# Substitutions in a minibinder against ribonuclease P protein

The target is the ribonuclease P protein component from Prosthecochloris.

Target sequence: MDDGQPGCCLQKRDILRGRTAVSRLFAEGRSVRSGRVRLVFLERDASVADAGSSPVRAMFVVSKRNVASAVTRNRLKRLMREAYRLERTEVREYSLPGKAGLLDLAFIYAGKKPANISLHMVRRDIRSLLEDLSGRIGAG

Starting binder sequence: DEAEDIFANLPPSELARLLIEFIEDDDDDDEENRDIIDFIRYASENGDRAAIFLFYLLIFDDDDGEEAFLKFLRAN

A model of the two together, with the target as the first chain:
């Protein structure tokens, strides 16, 4: 694992924001789960462009039901963001071609109490989710 | 599915209250959580069933989620 990568944080254009976009994602999206992470996803037609937004946008959720400590919730959100950033490059180039249009994602931590969760564990789950996602949208 | 039948009978305002309780955090300054809470409030005001999908994802996350949810509903 390369710990010293430049640009380790997602750009603002890569983050899914806005009530309307969130509402559409959960109203029309589909979901899959791998390990302790669930992915909700929605493929939108490229005919509607969101200026300044990336073609693939993601958000990250950790609820108090799953993780009571705010410090731990924030750490998990950072781990999931970093894991997604690292894994999206490998899968996006192969499995999520730009012709698929816009893709909105929500990663939701669905595990129980995480005693010793690591970046490696989260990366494994997220890679599996992105591979599953790629098969679902790429088959079309 | 019995879980979906229960959700179908849950008033939208009660669903919204439950979802916000699981998302809202006194120390959380995460903008993504605010967007989700705004969505939940909007969905409740408009009777939007999309919040049921989110509630299911947060509550029924595996083996014992459905039982926990049913117990919670009976307590409220």
């Amino acid at each position: 694992m390369d710990d010293g990568q430049p640009g380790c944080c997602l750009q603002k254009r890569d983050i899914l924001r806005g009530r309307t976009a969130v509402s559409r994602l959960f109203a029309e999206g589909r979901s899959v789960r791998s390990g302790r992470v669930r992915l909700v996803f929605l493929e939108r037609d490229a005919s509607v462009a969101d200026a300044g937004s990336s073609p693939v946008r993601a958000m990250f959720v950790v609820s108090k039901r799953n993780v009571a400590s705010a410090v731990t919730r924030n750490r998990l959100k950072r781990l999931m963001r970093e894991a997604y950033r690292l894994e999206r490059t490998e899968v996006r180039e192969y499995s999520l071609p730009g012709k698929a249009g816009l893709l909105d994602l929500a990663f939701i931590y669905a595990g129980k109490k995480p005693a010793n969760i690591s970046l490696h564990m989260v990366r494994r789950d997220i890679r599996s989710l992105l591979e599953d996602l790629s098969g679902r949208i790429g088959a079309g | 599915d019995e879980a979906e039948d229960i959700f179908a009978n849950l008033p939208p305002s009660e669903l919204a209250r439950l979802l916000i309780e699981f998302i809202e955090d006194d120390d959380d300054d995460d903008e993504e959580n605010r967007d989700i809470i705004d969505f939940i409030r909007y969905a409740s005001e408009n009777g939007d069933r999309a919040a049921i999908f989110l509630f299911y994802l947060l509550i029924f996350d595996d083996d014992d989620g459905e039982e926990a949810f049913l117990k919670f509903l009976r307590a409220n």

All structures and binding changes described here are computed predictions, not experimental observations.

## Glu24 to Met

Next to the starting design, the Glu24 to Met variant is predicted to bind better. Glu24 has a backbone hydrogen bond to target Lys64, which Met24 only grazes. However, binder Asp25 gains a salt bridge to that lysine, and backbone pairing with it shifts from binder Phe22 to Ile23. The benefit may come from this rearrangement. The candidate becomes the running best.

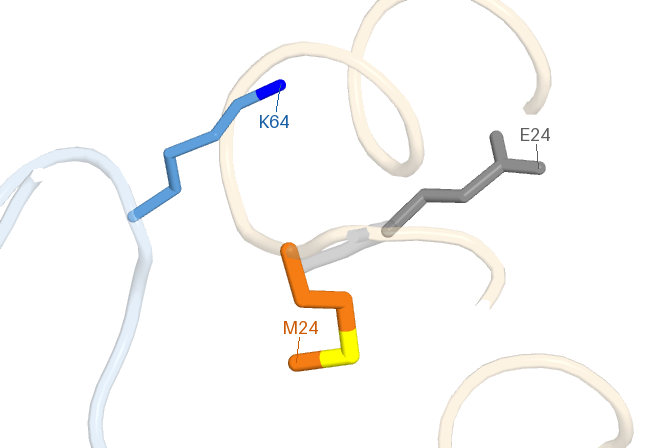
Glu24 to Met beside target Lys64, with the old side chain gray, the new one orange and the target blue. Dashes in these pictures mark polar contacts in a single prediction; only those that persist from model to model count as bonds in the text.

## Glu32 to Asp

The predicted verdict on Glu32 to Asp is worsened binding. Aspartate keeps the contacts with target Met59, Phe60 and Arg81, so these do not explain the decline. Elsewhere, binder Asp25 loses its salt bridge to target Lys64, which may contribute. Glu32 stays.

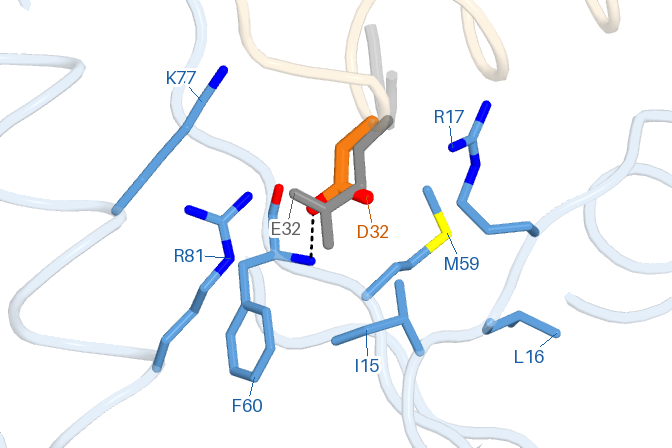
Glu32 to Asp near target Met59, Phe60 and Arg81.

## Phe22 to Met, Tyr42 to Asp, Asp64 to Glu

With these substitutions, computed affinity decreases sharply. In the running best, Phe22 rests against target Arg65, Tyr42 against target Arg19, and Asp64 pairs with target Lys112. The candidate cannot be placed reliably on the target, leaving the cause unresolved, and is discarded.

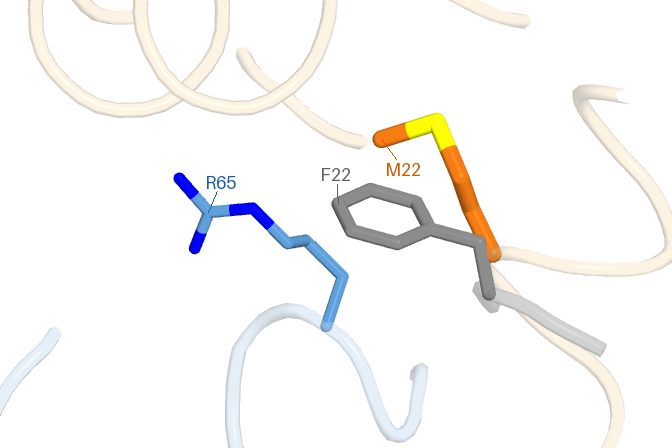
Phe22 to Met beside target Arg65.

## Glu21 to Gln, Ile36 to Val, Asp61 to Trp

Once these substitutions are made, the binder is expected to grip more loosely, and none is kept. Its bound position is uncertain. Valine might fill less of the space Ile36 occupies against target Met59 and Val61, while tryptophan cannot reproduce Asp61's salt bridges to target Arg33 and Arg38.

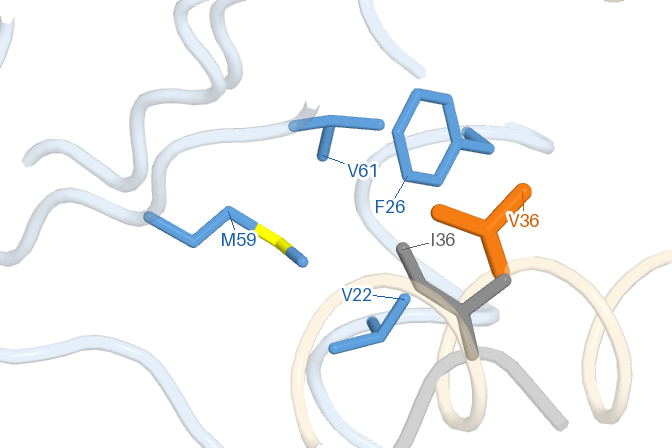
Ile36 to Val near target Met59 and Val61.

## Glu32 to Phe

If Glu32 to Phe is introduced, the prediction is severe impairment. No trustworthy complex emerges, but a phenyl ring can supply neither glutamate's hydrogen bond to the target Phe60 backbone nor its salt bridge to target Arg81. Since aspartate also falls short, both charge and reach probably matter. Glu32 remains.

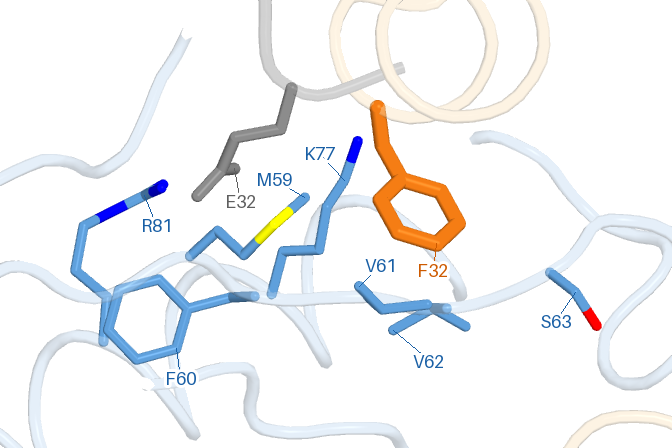
Glu32 to Phe near target Phe60, Lys77 and Arg81.

## Ile59 to Val

If you change Ile59 to Val, predicted binding stays about level. The shorter side chain gives up packing against target Ile108 and only brushes target Ser63 and Asn66, suggesting that the lost contact contributes little. The running best keeps Ile59.

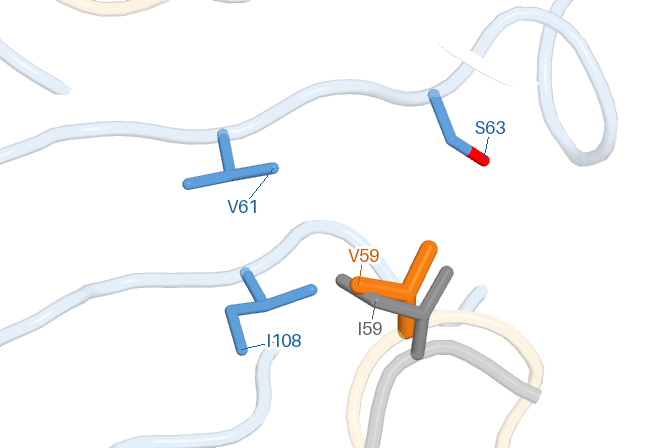
Ile59 to Val near target Val61, Ser63 and Ile108.

## Asp64 to Glu

Next to the running best, the Asp64 to Glu variant is modelled to bind about equally well. A backbone hydrogen bond to target Arg65 disappears, but either acid reaches target Lys112 for a salt bridge. The substitution is not adopted.

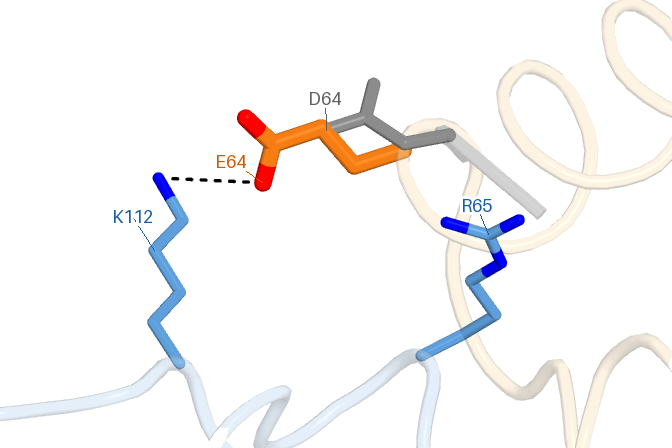
Asp64 to Glu beside target Arg65 and Lys112.

## Ile36 to Tyr

The computed verdict on Ile36 to Tyr is greatly worsened binding. Isoleucine fits against the hydrophobic target residues Met59 and Val61. Tyrosine may be too bulky there, though there is no dependable structure to show it. Ile36 is retained.

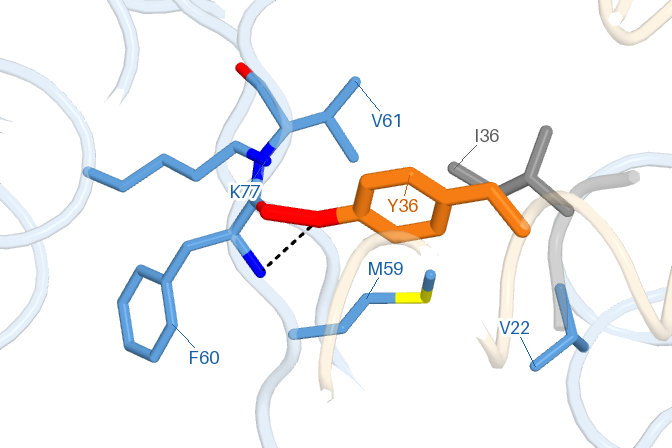
Ile36 to Tyr near target Val22, Met59 and Val61.

## Ile23 to Phe, Tyr42 to Ile, Asp64 to Arg

This candidate's predicted affinity decreases, and it is set aside. Binder Ile23 normally lies against target Ser63, and Tyr42 against target Arg19. Arginine at binder position 64 could repel target Lys112, the aspartate's partner, but the new contacts are too uncertain to assign blame.

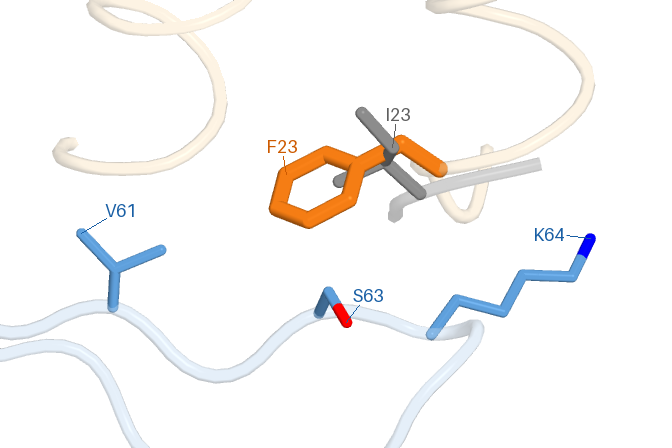
Ile23 to Phe near target Val61, Ser63 and Lys64.

## Leu54 to Arg

Once Leu54 becomes Arg, the binder is expected to grip more tightly than the running best. Leucine scarcely reaches target Phe26 and Ala27, whereas the longer, polar arginine hydrogen-bonds to the Ala27 backbone. This plausibly outweighs the loss of binder Asp25's salt bridge to target Lys64. Arg54 is carried forward.

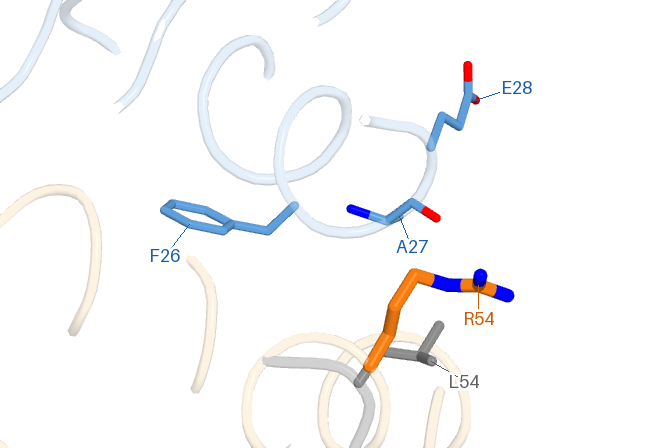
Leu54 to Arg beside target Phe26, Ala27 and Glu28.

## Glu31 to Met, Asn33 to Gln, Arg54 to Tyr

If these substitutions are introduced, the modelled result is a large impairment. Each removes a polar interaction: Met31 cannot form a salt bridge with target Arg17, Gln33 loses the hydrogen bond to target Lys77, and Tyr54 loses the one to target Ala27. Their separate costs are unknown, and all are rejected.

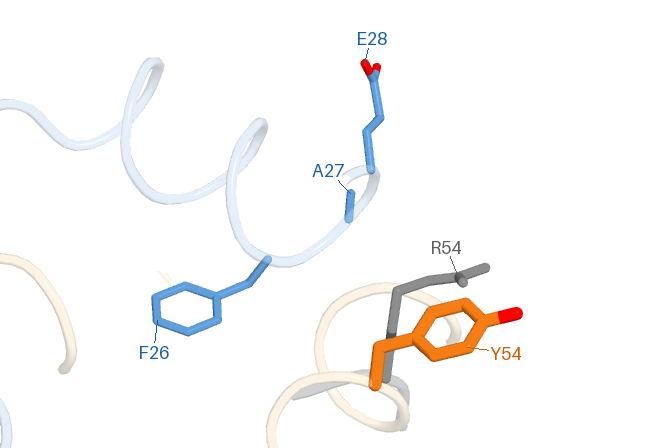
Arg54 to Tyr beside target Phe26 and Ala27.

## Glu32 to Asp, Phe39 to Glu, Tyr42 to Asp

If you make these substitutions, predicted binding goes down steeply, with no reliable bound arrangement. Asp32 is already unfavorable alone. Putting a charge where binder Phe39 covers target Val22, Ser23 and Phe26 may add to the damage. The running best stands.

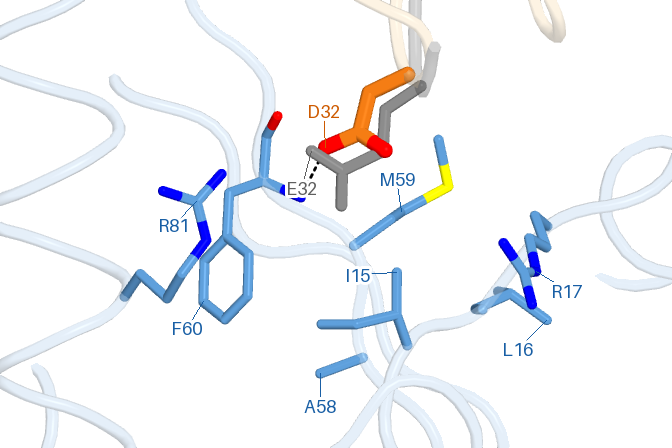
Glu32 to Asp near target Ile15, Met59, Phe60 and Arg81.

## Glu21 to Asn, Phe22 to Leu, Phe55 to Val

Next to the running best, this variant is predicted to bind better. Asn21 hydrogen-bonds to target Lys64, which Glu21 hardly contacts. Leu22 preserves packing against target Arg65 and adds backbone pairing with Lys64 and Arg65, while Val55 largely withdraws from target Phe26. Closer pairing with the target loop is a likely explanation, although no substitution is isolated. All three are carried forward.

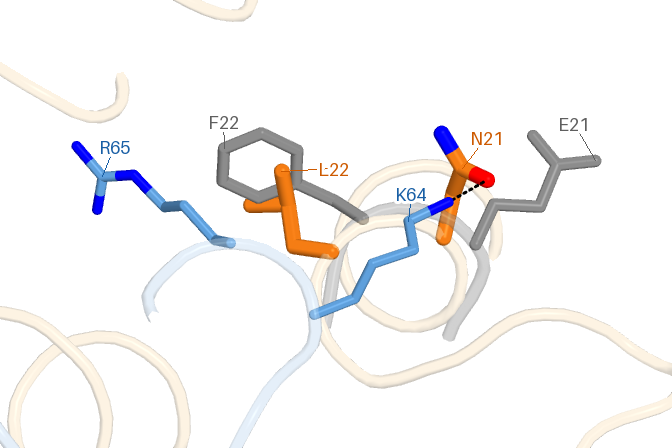
Phe22 to Leu and Glu21 to Asn beside target Lys64 and Arg65.

## Asn33 to Leu, Asp35 to Leu, Tyr42 to Asp

The predicted verdict on this combination is roughly steady binding. Leu33 trades a hydrogen bond to target Val62 for packing, and Leu35 likewise gives up polar bonds to target Arg17 and Gly18 while touching Arg17, Arg19 and Val22. Asp42 gains a salt bridge to target Arg19. Gains and losses may cancel, and the running best is unchanged.

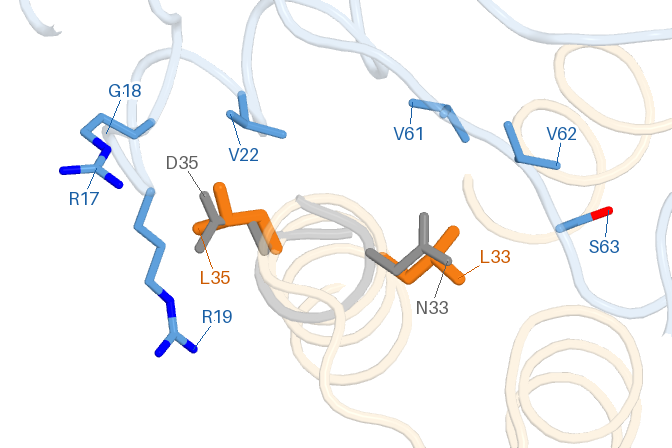
Asp35 to Leu and Asn33 to Leu near target Arg17, Arg19, Val22 and Val62.

## Leu22 to Met, Asp28 to Glu, Phe39 to Val

This candidate's computed affinity increases. Met22 keeps leucine's contacts, and Glu28 keeps the salt bridge to target Arg73, which binder Asp25 now also engages. Val39 sits against target Arg19, Val22 and Ser23, whereas phenylalanine meets Ser23 and Phe26. The added charge pairing or the shifted packing could be responsible. The candidate becomes the running best.

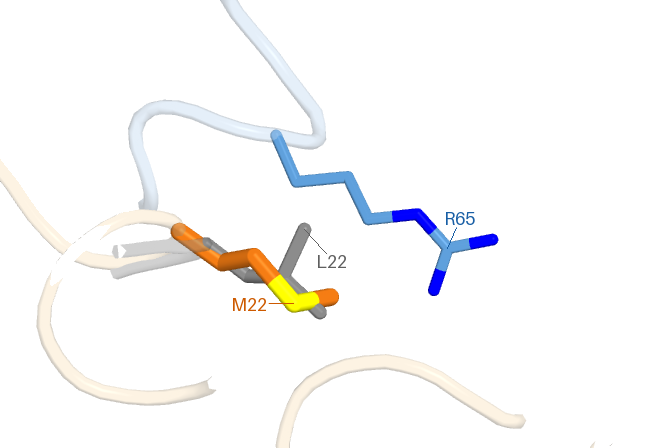
Leu22 to Met beside target Arg65.

## Met22 to Tyr, Ile23 to His, Leu58 to Phe

Once these substitutions are made, the binder is expected to hold the target more loosely. Tyr22 loses backbone pairing with target Lys64 and Arg65, and binder Asn21 loses its hydrogen bonds to that lysine. New packing by His23 against target Arg65 and by Phe58 against target Ser31 apparently fails to compensate. None is kept.

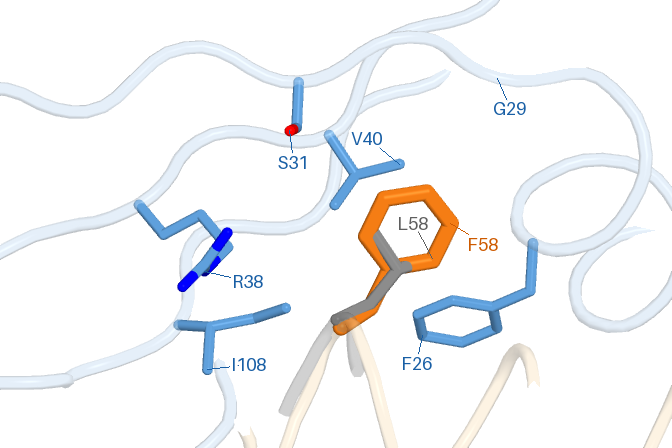
Leu58 to Phe near target Phe26, Ser31, Arg38 and Val40.

## Glu31 to Asn, Tyr42 to His, Asp61 to Gln

If these substitutions are introduced, the prediction is essentially no change. Asn31 loses the salt bridge to target Arg17, perhaps offset by a hydrogen bond from His42 to target Arg19. Gln61 preserves the backbone hydrogen bond to target Arg38. The candidate is not adopted.

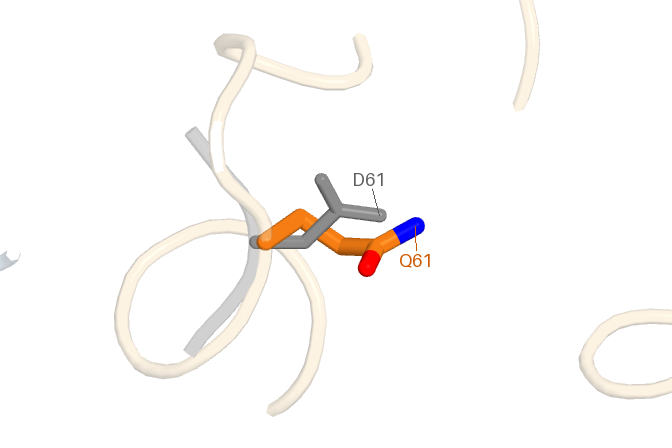
Asp61 to Gln, with no target residue close enough to draw.

## The overall best design

The best design combines Glu21 to Asn, Phe22 to Met, Glu24 to Met, Asp28 to Glu, Phe39 to Val, Leu54 to Arg and Phe55 to Val. It is predicted to bind far better than the starting design, through a confidently modelled interface.

Final binder sequence: DEAEDIFANLPPSELARLLINMIMDDDEDDEENRDIIDVIRYASENGDRAAIFRVYLLIFDDDDGEEAFLKFLRAN

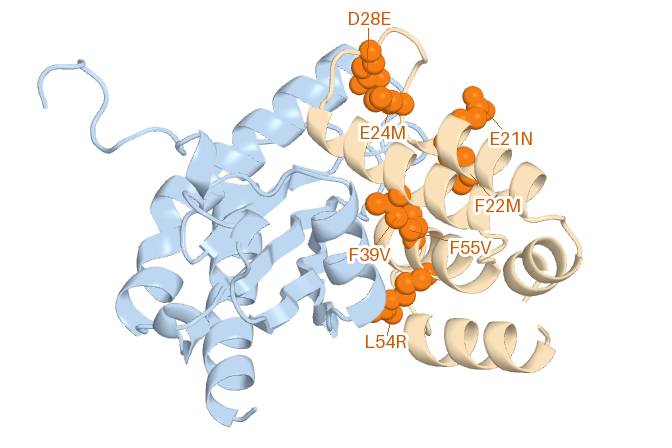
The final complex, with the target pale blue, the binder pale orange and the substituted side chains as orange spheres.

## What this target wants from a binder

The predictions favor acidic side chains facing this basic surface: binder Asp25, Glu28, Asp30 and Glu32 toward target Lys64, Arg73, Lys77 and Arg81. The clearest preferences are glutamate at binder position 32, where even aspartate falls short, and isoleucine at 36, against target Met59 and Val61.

They also favor backbone pairing between binder positions 21 to 23 and target Lys64 and Arg65. Asn21 and a flexible aliphatic residue at 22 accompany this pairing, though the evidence comes from combined substitutions. Single substitutions support methionine at binder position 24 and arginine at 54, a long hydrogen-bond donor that reaches the target backbone around Phe26 to Gly29.

A small hydrophobic residue suffices at binder position 39, while 42, 59 and 64 tolerate some change. The predictions argue against aromatic rings at 32 or 36 and, less certainly, against tyrosine at 22 or 54 and an acid at 39.